# Shaping a nanobody to a helix and strand of a flavin reductase

An arginine projects from a helix of Microvirga flavin reductase, next to a strand of mixed charged and nonpolar residues. This surface is the target for a nanobody of 118 residues. All structures and outcomes here are model predictions, and none has been tested by experiment.

Target sequence: MTTTDDFKKAMRHLAGGVAIIATEHEGRRAGLAATAVCSVSADPPTLLVCINSGASAHEPIRASGCFSVNLLASGQDSIARCFSGETGLKGEERFTVGKWAPLVTGAPVLQGALVSFDCRVTEITRMGTHSVFFGAVAGIASRSTTRPLIYAHGTYGTFSPEGAGLWW

Starting nanobody: QVQLVQSGGGLVQAGGSLRLSCAASVRDSEIFIMGWYRQAPGKQRELVADIYAGGYPYYADSGKGRFTISRDNAKNTVYLQMNRLKPEDTAVYYCHARLFGPRRKTAWGQGTQVTVSS

Folding the sequences together gives this model.
Amino acid sequence: MTTTDDFKKAMRHLAGGVAIIATEHEGRRAGLAATAVCSVSADPPTLLVCINSGASAHEPIRASGCFSVNLLASGQDSIARCFSGETGLKGEERFTVGKWAPLVTGAPVLQGALVSFDCRVTEITRMGTHSVFFGAVAGIASRSTTRPLIYAHGTYGTFSPEGAGLWW
Amino acid sequence: QVQLVQSGGGLVQAGGSLRLSCAASVRDSEIFIMGWYRQAPGKQRELVADIYAGGYPYYADSGKGRFTISRDNAKNTVYLQMNRLKPEDTAVYYCHARLFGPRRKTAWGQGTQVTVSS
């Protein structure tokens, strides 16, 4: 009854904050753009990310045991397009877009992101085409004044509070 | 400092089985992966299998379906059960452990010879 195409079409309505998931393993950085990020627990601070098991960053994250979640701000869609593969840059070349430095775990962290979570992998669960990586948050870096980059309906946008456009 | 002490190994006929053990000298909550690499003469060291503390095993293609890795966290010990051994499995097997931290250190065991006669 439900096809893969039906599911994909329906999921385009799920608005999500855009993140870059990044890691470093054996001196080589890897990363991808993602929206499948979820808060799991505040105590202890824990999040999860869902990553296609065929993605080039999957094995480096598993092997390194670390990853950063870099939530993008409005205006950073060029970084999202790079890490989604739209620009044709691959592997280490992607890290020429944006400025990156380690924080706690050794994973590259995007300077100037809306917020970045630097995580240690604590558990991994395979589910169909994806793996769920649970990350214990070891460090946080944030920016104080900006709006999130949002992805919905196949395009990038920003957050606007309900009714905000009528009173400006 | 984590030290890894290996046991098991030896000579076995093709089709046989061996079980390798590797114990960490101290309990260390920073160890997130334990497992084995192997190195055959004239070849580079290659991953065989490893496992997360929470029990997520990974197998390289060379041993998939024949090897089983398990971990006893109470004893800080990892086990590799190797079945249906082939002459191509002949190598020195090195236990490894990776630790959390900014440098993500790797500890290595002393190595144990596995020889599979045809």

Residues are numbered sequentially along each chain, not by an antibody scheme. The arginine is target R62, and at the start it meets D50, Y52, Y56 and Y58 from the binder's CDR2 loop. Each round makes one change to the reference, meaning the best design so far.

## The strand at target R120

Round 1 changes F to A at position 100 in CDR3, where the ring packs against target R120. The complex is predicted to be far looser than with the reference. The model finds no convincing placement for the variant, suggesting that a methyl group cannot replace the broad surface a ring offers an arginine.

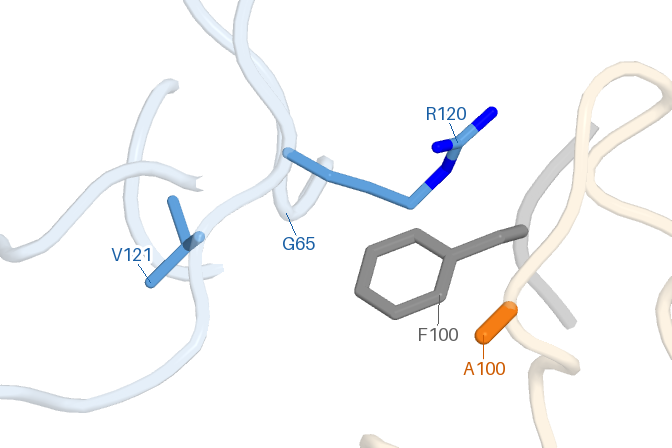
F to A at position 100 near target G65, R120 and V121, with the old side chain gray, the new one orange and target residues blue. Here and below, any dashes link polar atoms that lie close in one sampled model; the text goes by what most predictions agree on, which may be fewer bonds.

Round 2 tests E to D at position 30, a CDR1 residue that only grazes target R120. The resulting binder is expected to hold about as tightly as the reference, which stays in place. The shorter aspartate has no lasting target contact, but there was probably little to lose.

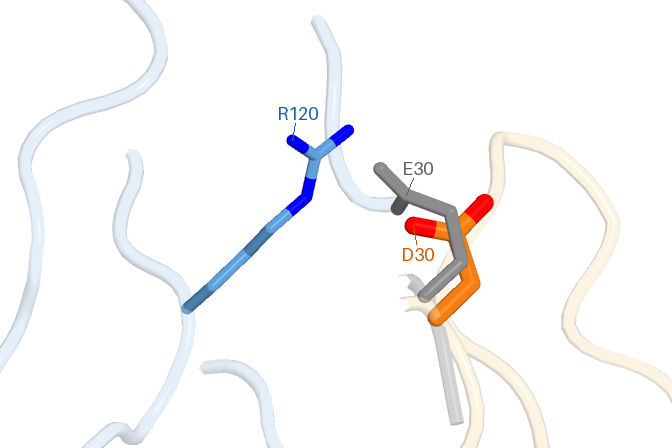
E to D at position 30, with target R120.

Round 3 changes F to S at position 100, again replacing the ring that lies on target R120. This variant is a weaker binder in the predictions. Serine hardly reaches R120. Both small replacements fare poorly, so the bulk of phenylalanine seems to matter.

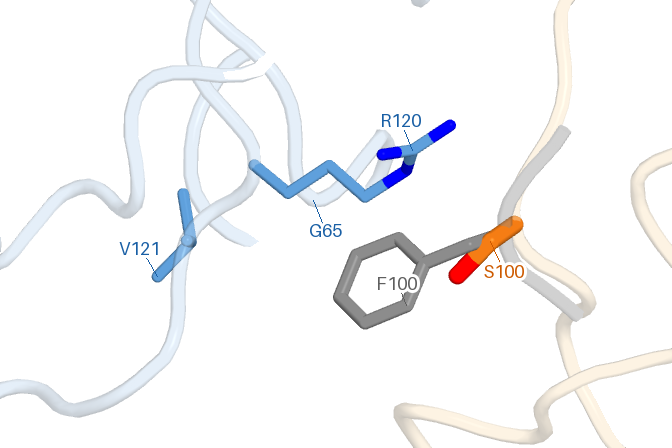
F to S at position 100, with target G65, R120 and V121.

## The helix at target R62 and its end

Round 4 changes D to E at position 50, whose carboxylate forms a salt bridge with target R62. The change is predicted to be detrimental to binding. The bridge survives, but the binder shifts. Its Y37 and L47 reach R62 and its F32 reaches R120, while F32 leaves target S64 and Y56 leaves target I124. The extra methylene may force a less favorable seating.

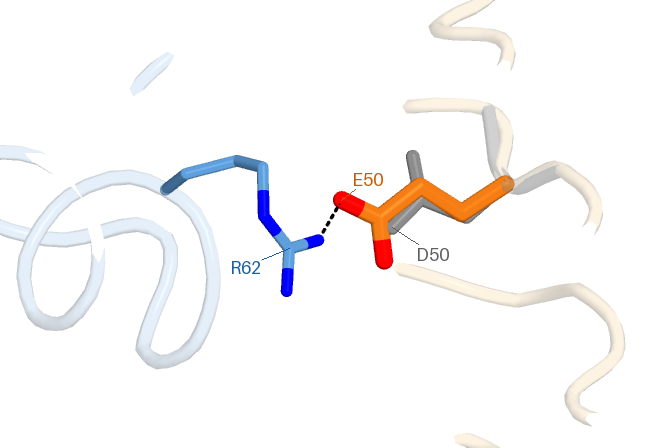
D to E at position 50 beside target R62, with the old binder laid onto the new pose.

Round 5 changes F to N at position 32 in CDR1, where the ring rests on target S64 and G65 at the helix end. The modelled complex is tighter, and this variant becomes the reference. N32 hydrogen bonds to the backbone of both residues. The pose also moves: binder I33 now packs on S64 and G65 and binder Y37 hydrogen bonds to R62, while binder R104 leaves target C66. An amide plausibly suits exposed backbone better than a ring does, though the new seating may contribute too.

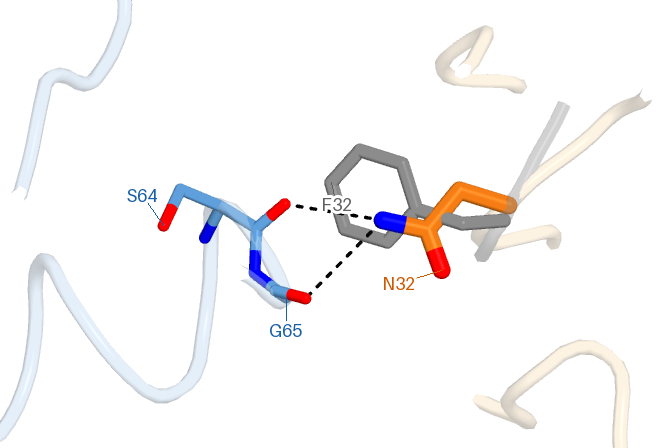
F to N at position 32 beside target S64 and G65, with the old binder laid onto the new pose.

Round 6 evaluates I to E at position 33, the residue now lying against target S64 and G65. The result is computed to be a much looser binder than the reference. No reliable pose emerges. A carboxylate is probably costly to bury here, especially near the carbonyl oxygens that end a helix.

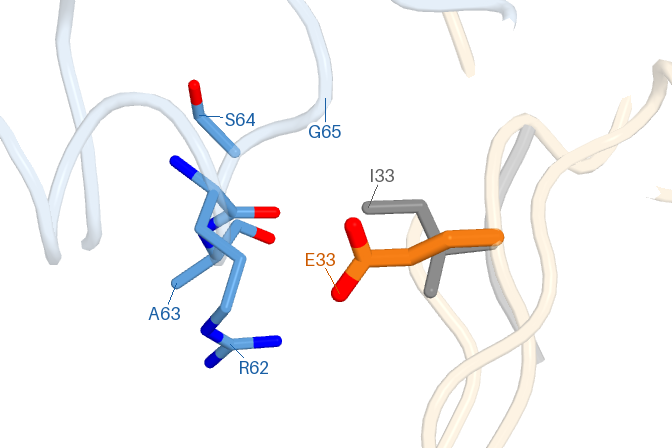
I to E at position 33, with target R62, A63, S64 and G65.

## Between the helix and the strand

Round 7 changes Y to S at position 58 in CDR2. The tyrosine packs on target R62, I124 and R126, and hydrogen bonds to R126. The variant is predicted to bind far more weakly, and the model cannot settle on a placement. Serine keeps a hydroxyl but presumably lacks the reach and surface to span helix and strand.

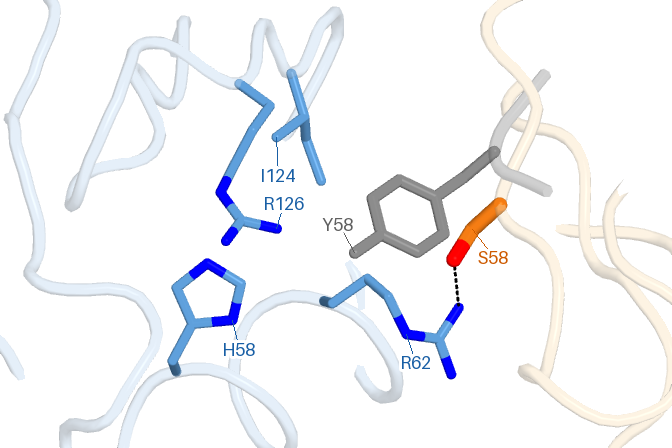
Y to S at position 58, with target H58, R62, I124 and R126.

Round 8 changes Y to V at position 52. This CDR2 tyrosine hydrogen bonds to the backbone of target R62 and packs on G65, V121 and I124. The change is expected to be highly detrimental to binding, and it leaves the pose uncertain. Valine is nonpolar, but probably too short to fill this space, and its side chain cannot hydrogen bond.

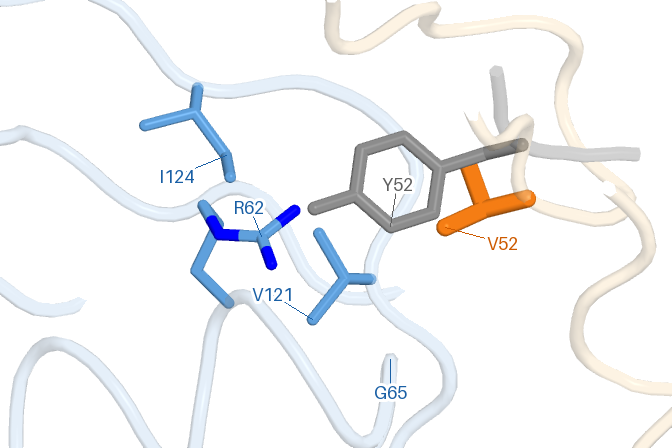
Y to V at position 52, with target R62, G65, V121 and I124.

## Polar contacts on the helix

Round 9 changes N to T at position 32, replacing the amide that bonds to the backbone of target S64 and G65. The predicted complex is far looser, with no trustworthy pose. Polarity alone appears insufficient, since even phenylalanine supports a pose here. Threonine branches close to the backbone and may fit the loop poorly or fall short of the target.

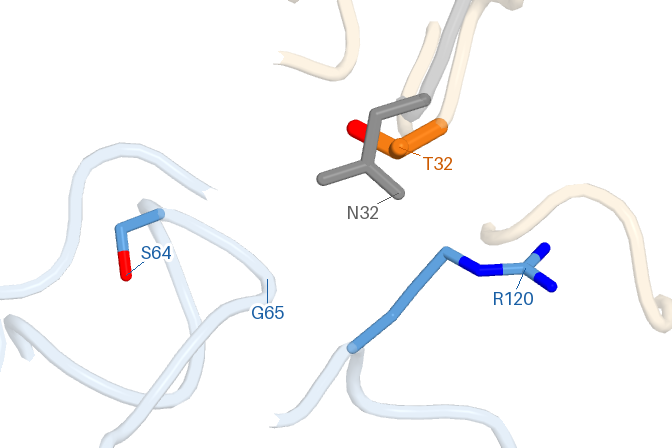
N to T at position 32, with target S64, G65 and R120.

Round 10 tries D to E at position 50 again, now with N32 present and the aspartate still paired with target R62. The resulting binder is modelled as looser than the reference. The salt bridge persists, but binder I33 loses target S64 and binder Y52 loses target G65. The longer acid seems to disturb neighboring packing in both backgrounds.

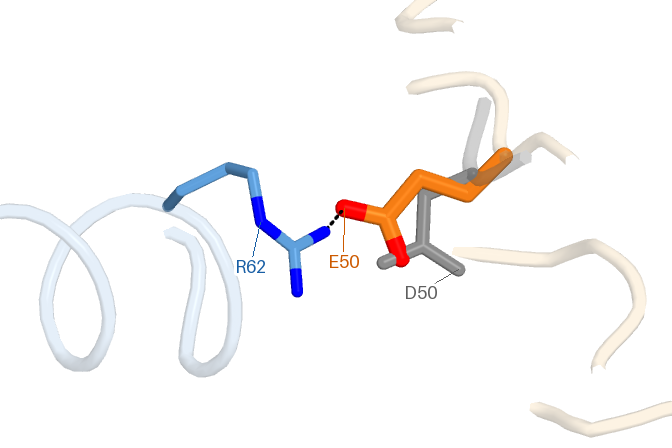
D to E at position 50 in the binder carrying N32, with target R62.

Round 11 changes D to S at position 50, removing the charge that faces target R62. This variant is predicted to be a weaker binder. A hydrogen bond replaces the salt bridge, and binder N32 loses its bond to G65. New contacts from binder P102 to target G106 and binder T106 to target E26 apparently do not compensate. Together, the variants suggest that position 50 needs both negative charge and short reach.

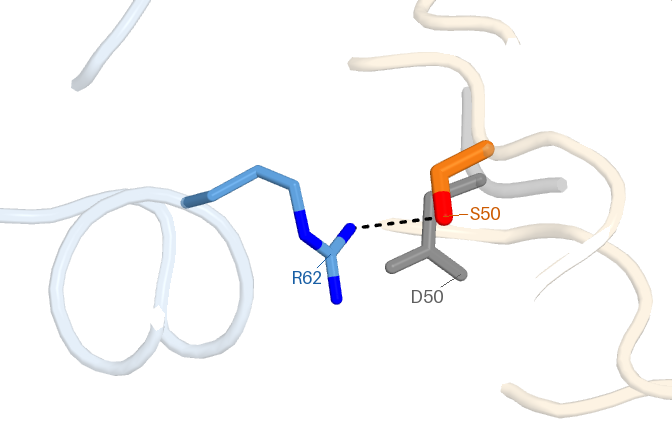
D to S at position 50, with target R62.

## The rim of the site

Round 12 changes P to S at position 102 in CDR3, where the proline packs on a target proline that is also numbered 102. The change is predicted to be roughly neutral for binding and is not kept. Serine just brushes target T105, binder Y52 loses G65, and binder R98 loses a salt bridge with target E24. The contacts do not explain why these losses cost so little.

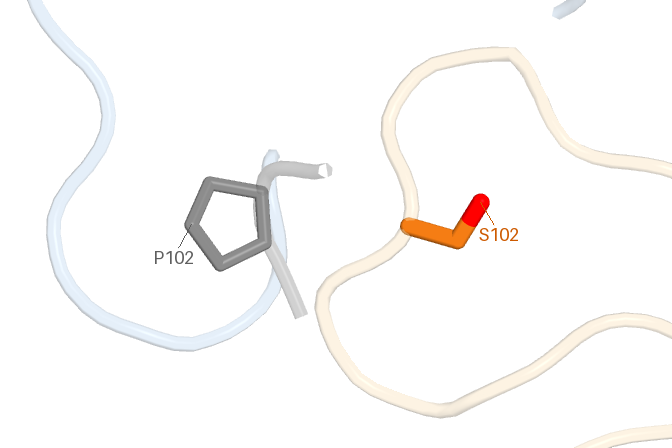
P to S at position 102, with the old binder laid onto the new pose and no target residue close enough to draw.

Round 13 changes Y to S at position 56, a CDR2 residue that packs on target T122 and E123 in the current pose. The complex is computed to be tighter, and S56 joins N32 in the reference. Serine keeps only the contact with E123. The ring may have crowded the strand, although the contacts alone do not account for the gain.

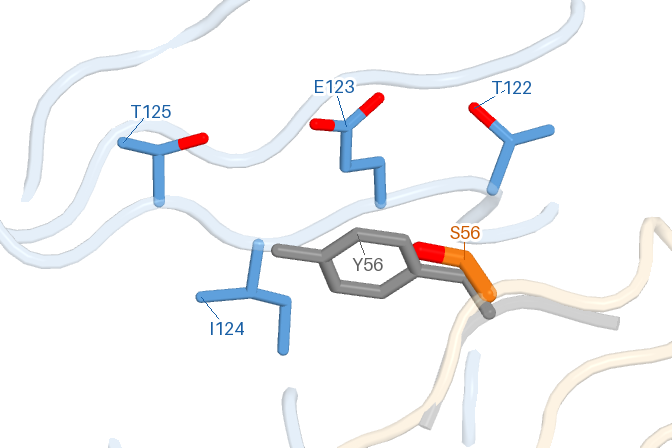
Y to S at position 56, with target T122, E123, I124 and T125.

## From the helix end to the strand

Round 14 tests I to R at position 33, where isoleucine still covers target S64 and G65. The resulting binder is expected to be far looser than the reference, and its placement is unresolved. Both charges fare badly here, which suggests that this close contact needs a compact, nonpolar side chain.

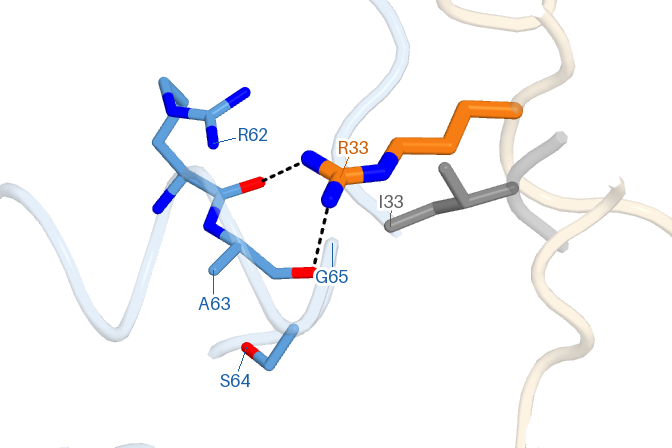
I to R at position 33, with target R62, A63, S64 and G65.

Round 15 changes Y to L at position 52, replacing the ring that touches target G65, V121 and I124 and the hydrogen bond to the R62 backbone. The variant is a much weaker binder in the model, with no dependable pose. Leucine is larger than valine yet does not rescue the position. The flat ring, the hydroxyl or both may be needed, and these variants cannot separate them.

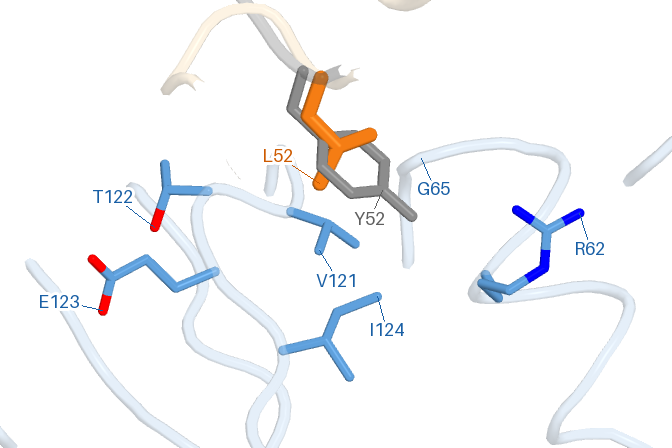
Y to L at position 52, with target R62, G65, V121, T122, E123 and I124.

Round 16 changes G to S at position 54, a CDR2 residue with no persistent target contact. The change is predicted to benefit binding and is carried into the reference. S54 packs on target T122 and hydrogen bonds to its backbone, probably satisfying an exposed group on the strand. Binder F100 gains target V104 and T105, and binder P102 trades target P102 for G106. Binder N32 loses its bond to S64.

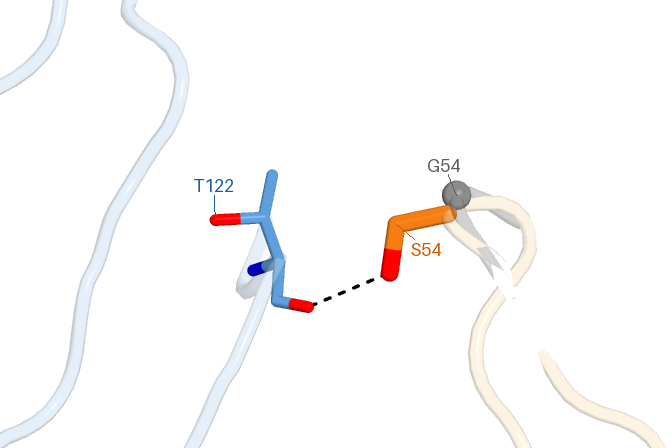
G to S at position 54, with target T122.

## The whole interface

The best design carries F to N at position 32, G to S at position 54 and Y to S at position 56. It is predicted to bind far better than the starting nanobody, with a confidently modelled interface.

Final nanobody: QVQLVQSGGGLVQAGGSLRLSCAASVRDSEINIMGWYRQAPGKQRELVADIYASGSPYYADSGKGRFTISRDNAKNTVYLQMNRLKPEDTAVYYCHARLFGPRRKTAWGQGTQVTVSS

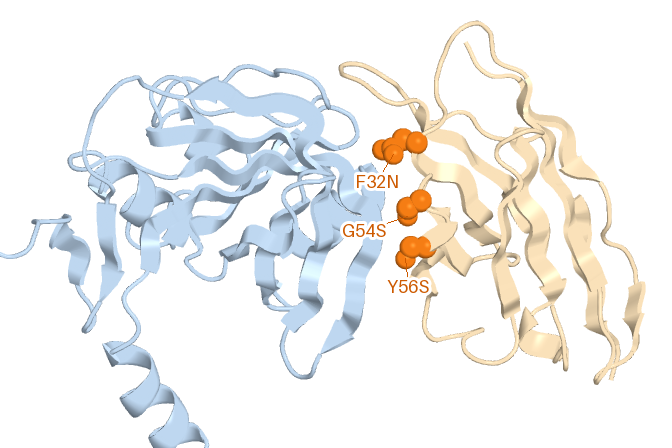
The final complex, with the target pale blue, the binder pale orange and the side chains that differ from the start as orange spheres.

The predictions favor a binder that surrounds target R62 and reaches across to the neighboring strand. Binder D50 supplies a short acid, supported by framework Y37 and L47. Tyrosines at 52 and 58 link the helix to target I124, with Y52 also touching V121 and Y58 touching R126. Nonpolar I33 covers target S64 and G65, and F100 gives target R120 a broad surface.

Serines are favored at binder positions 54 and 56, along target T122 and E123. Asparagine is the best residue tried at 32, although its hydrogen bonds are no longer steady in the final model. Binder E30, D61 and R98 form salt bridges with target R120, R126 and E24, respectively, but no round establishes their individual value.

Positions 30 and 102 tolerate the changes tried. The predictions argue against a charge at 33, threonine at 32, a longer or neutral residue at 50, and smaller replacements for the rings at 52, 58 and 100.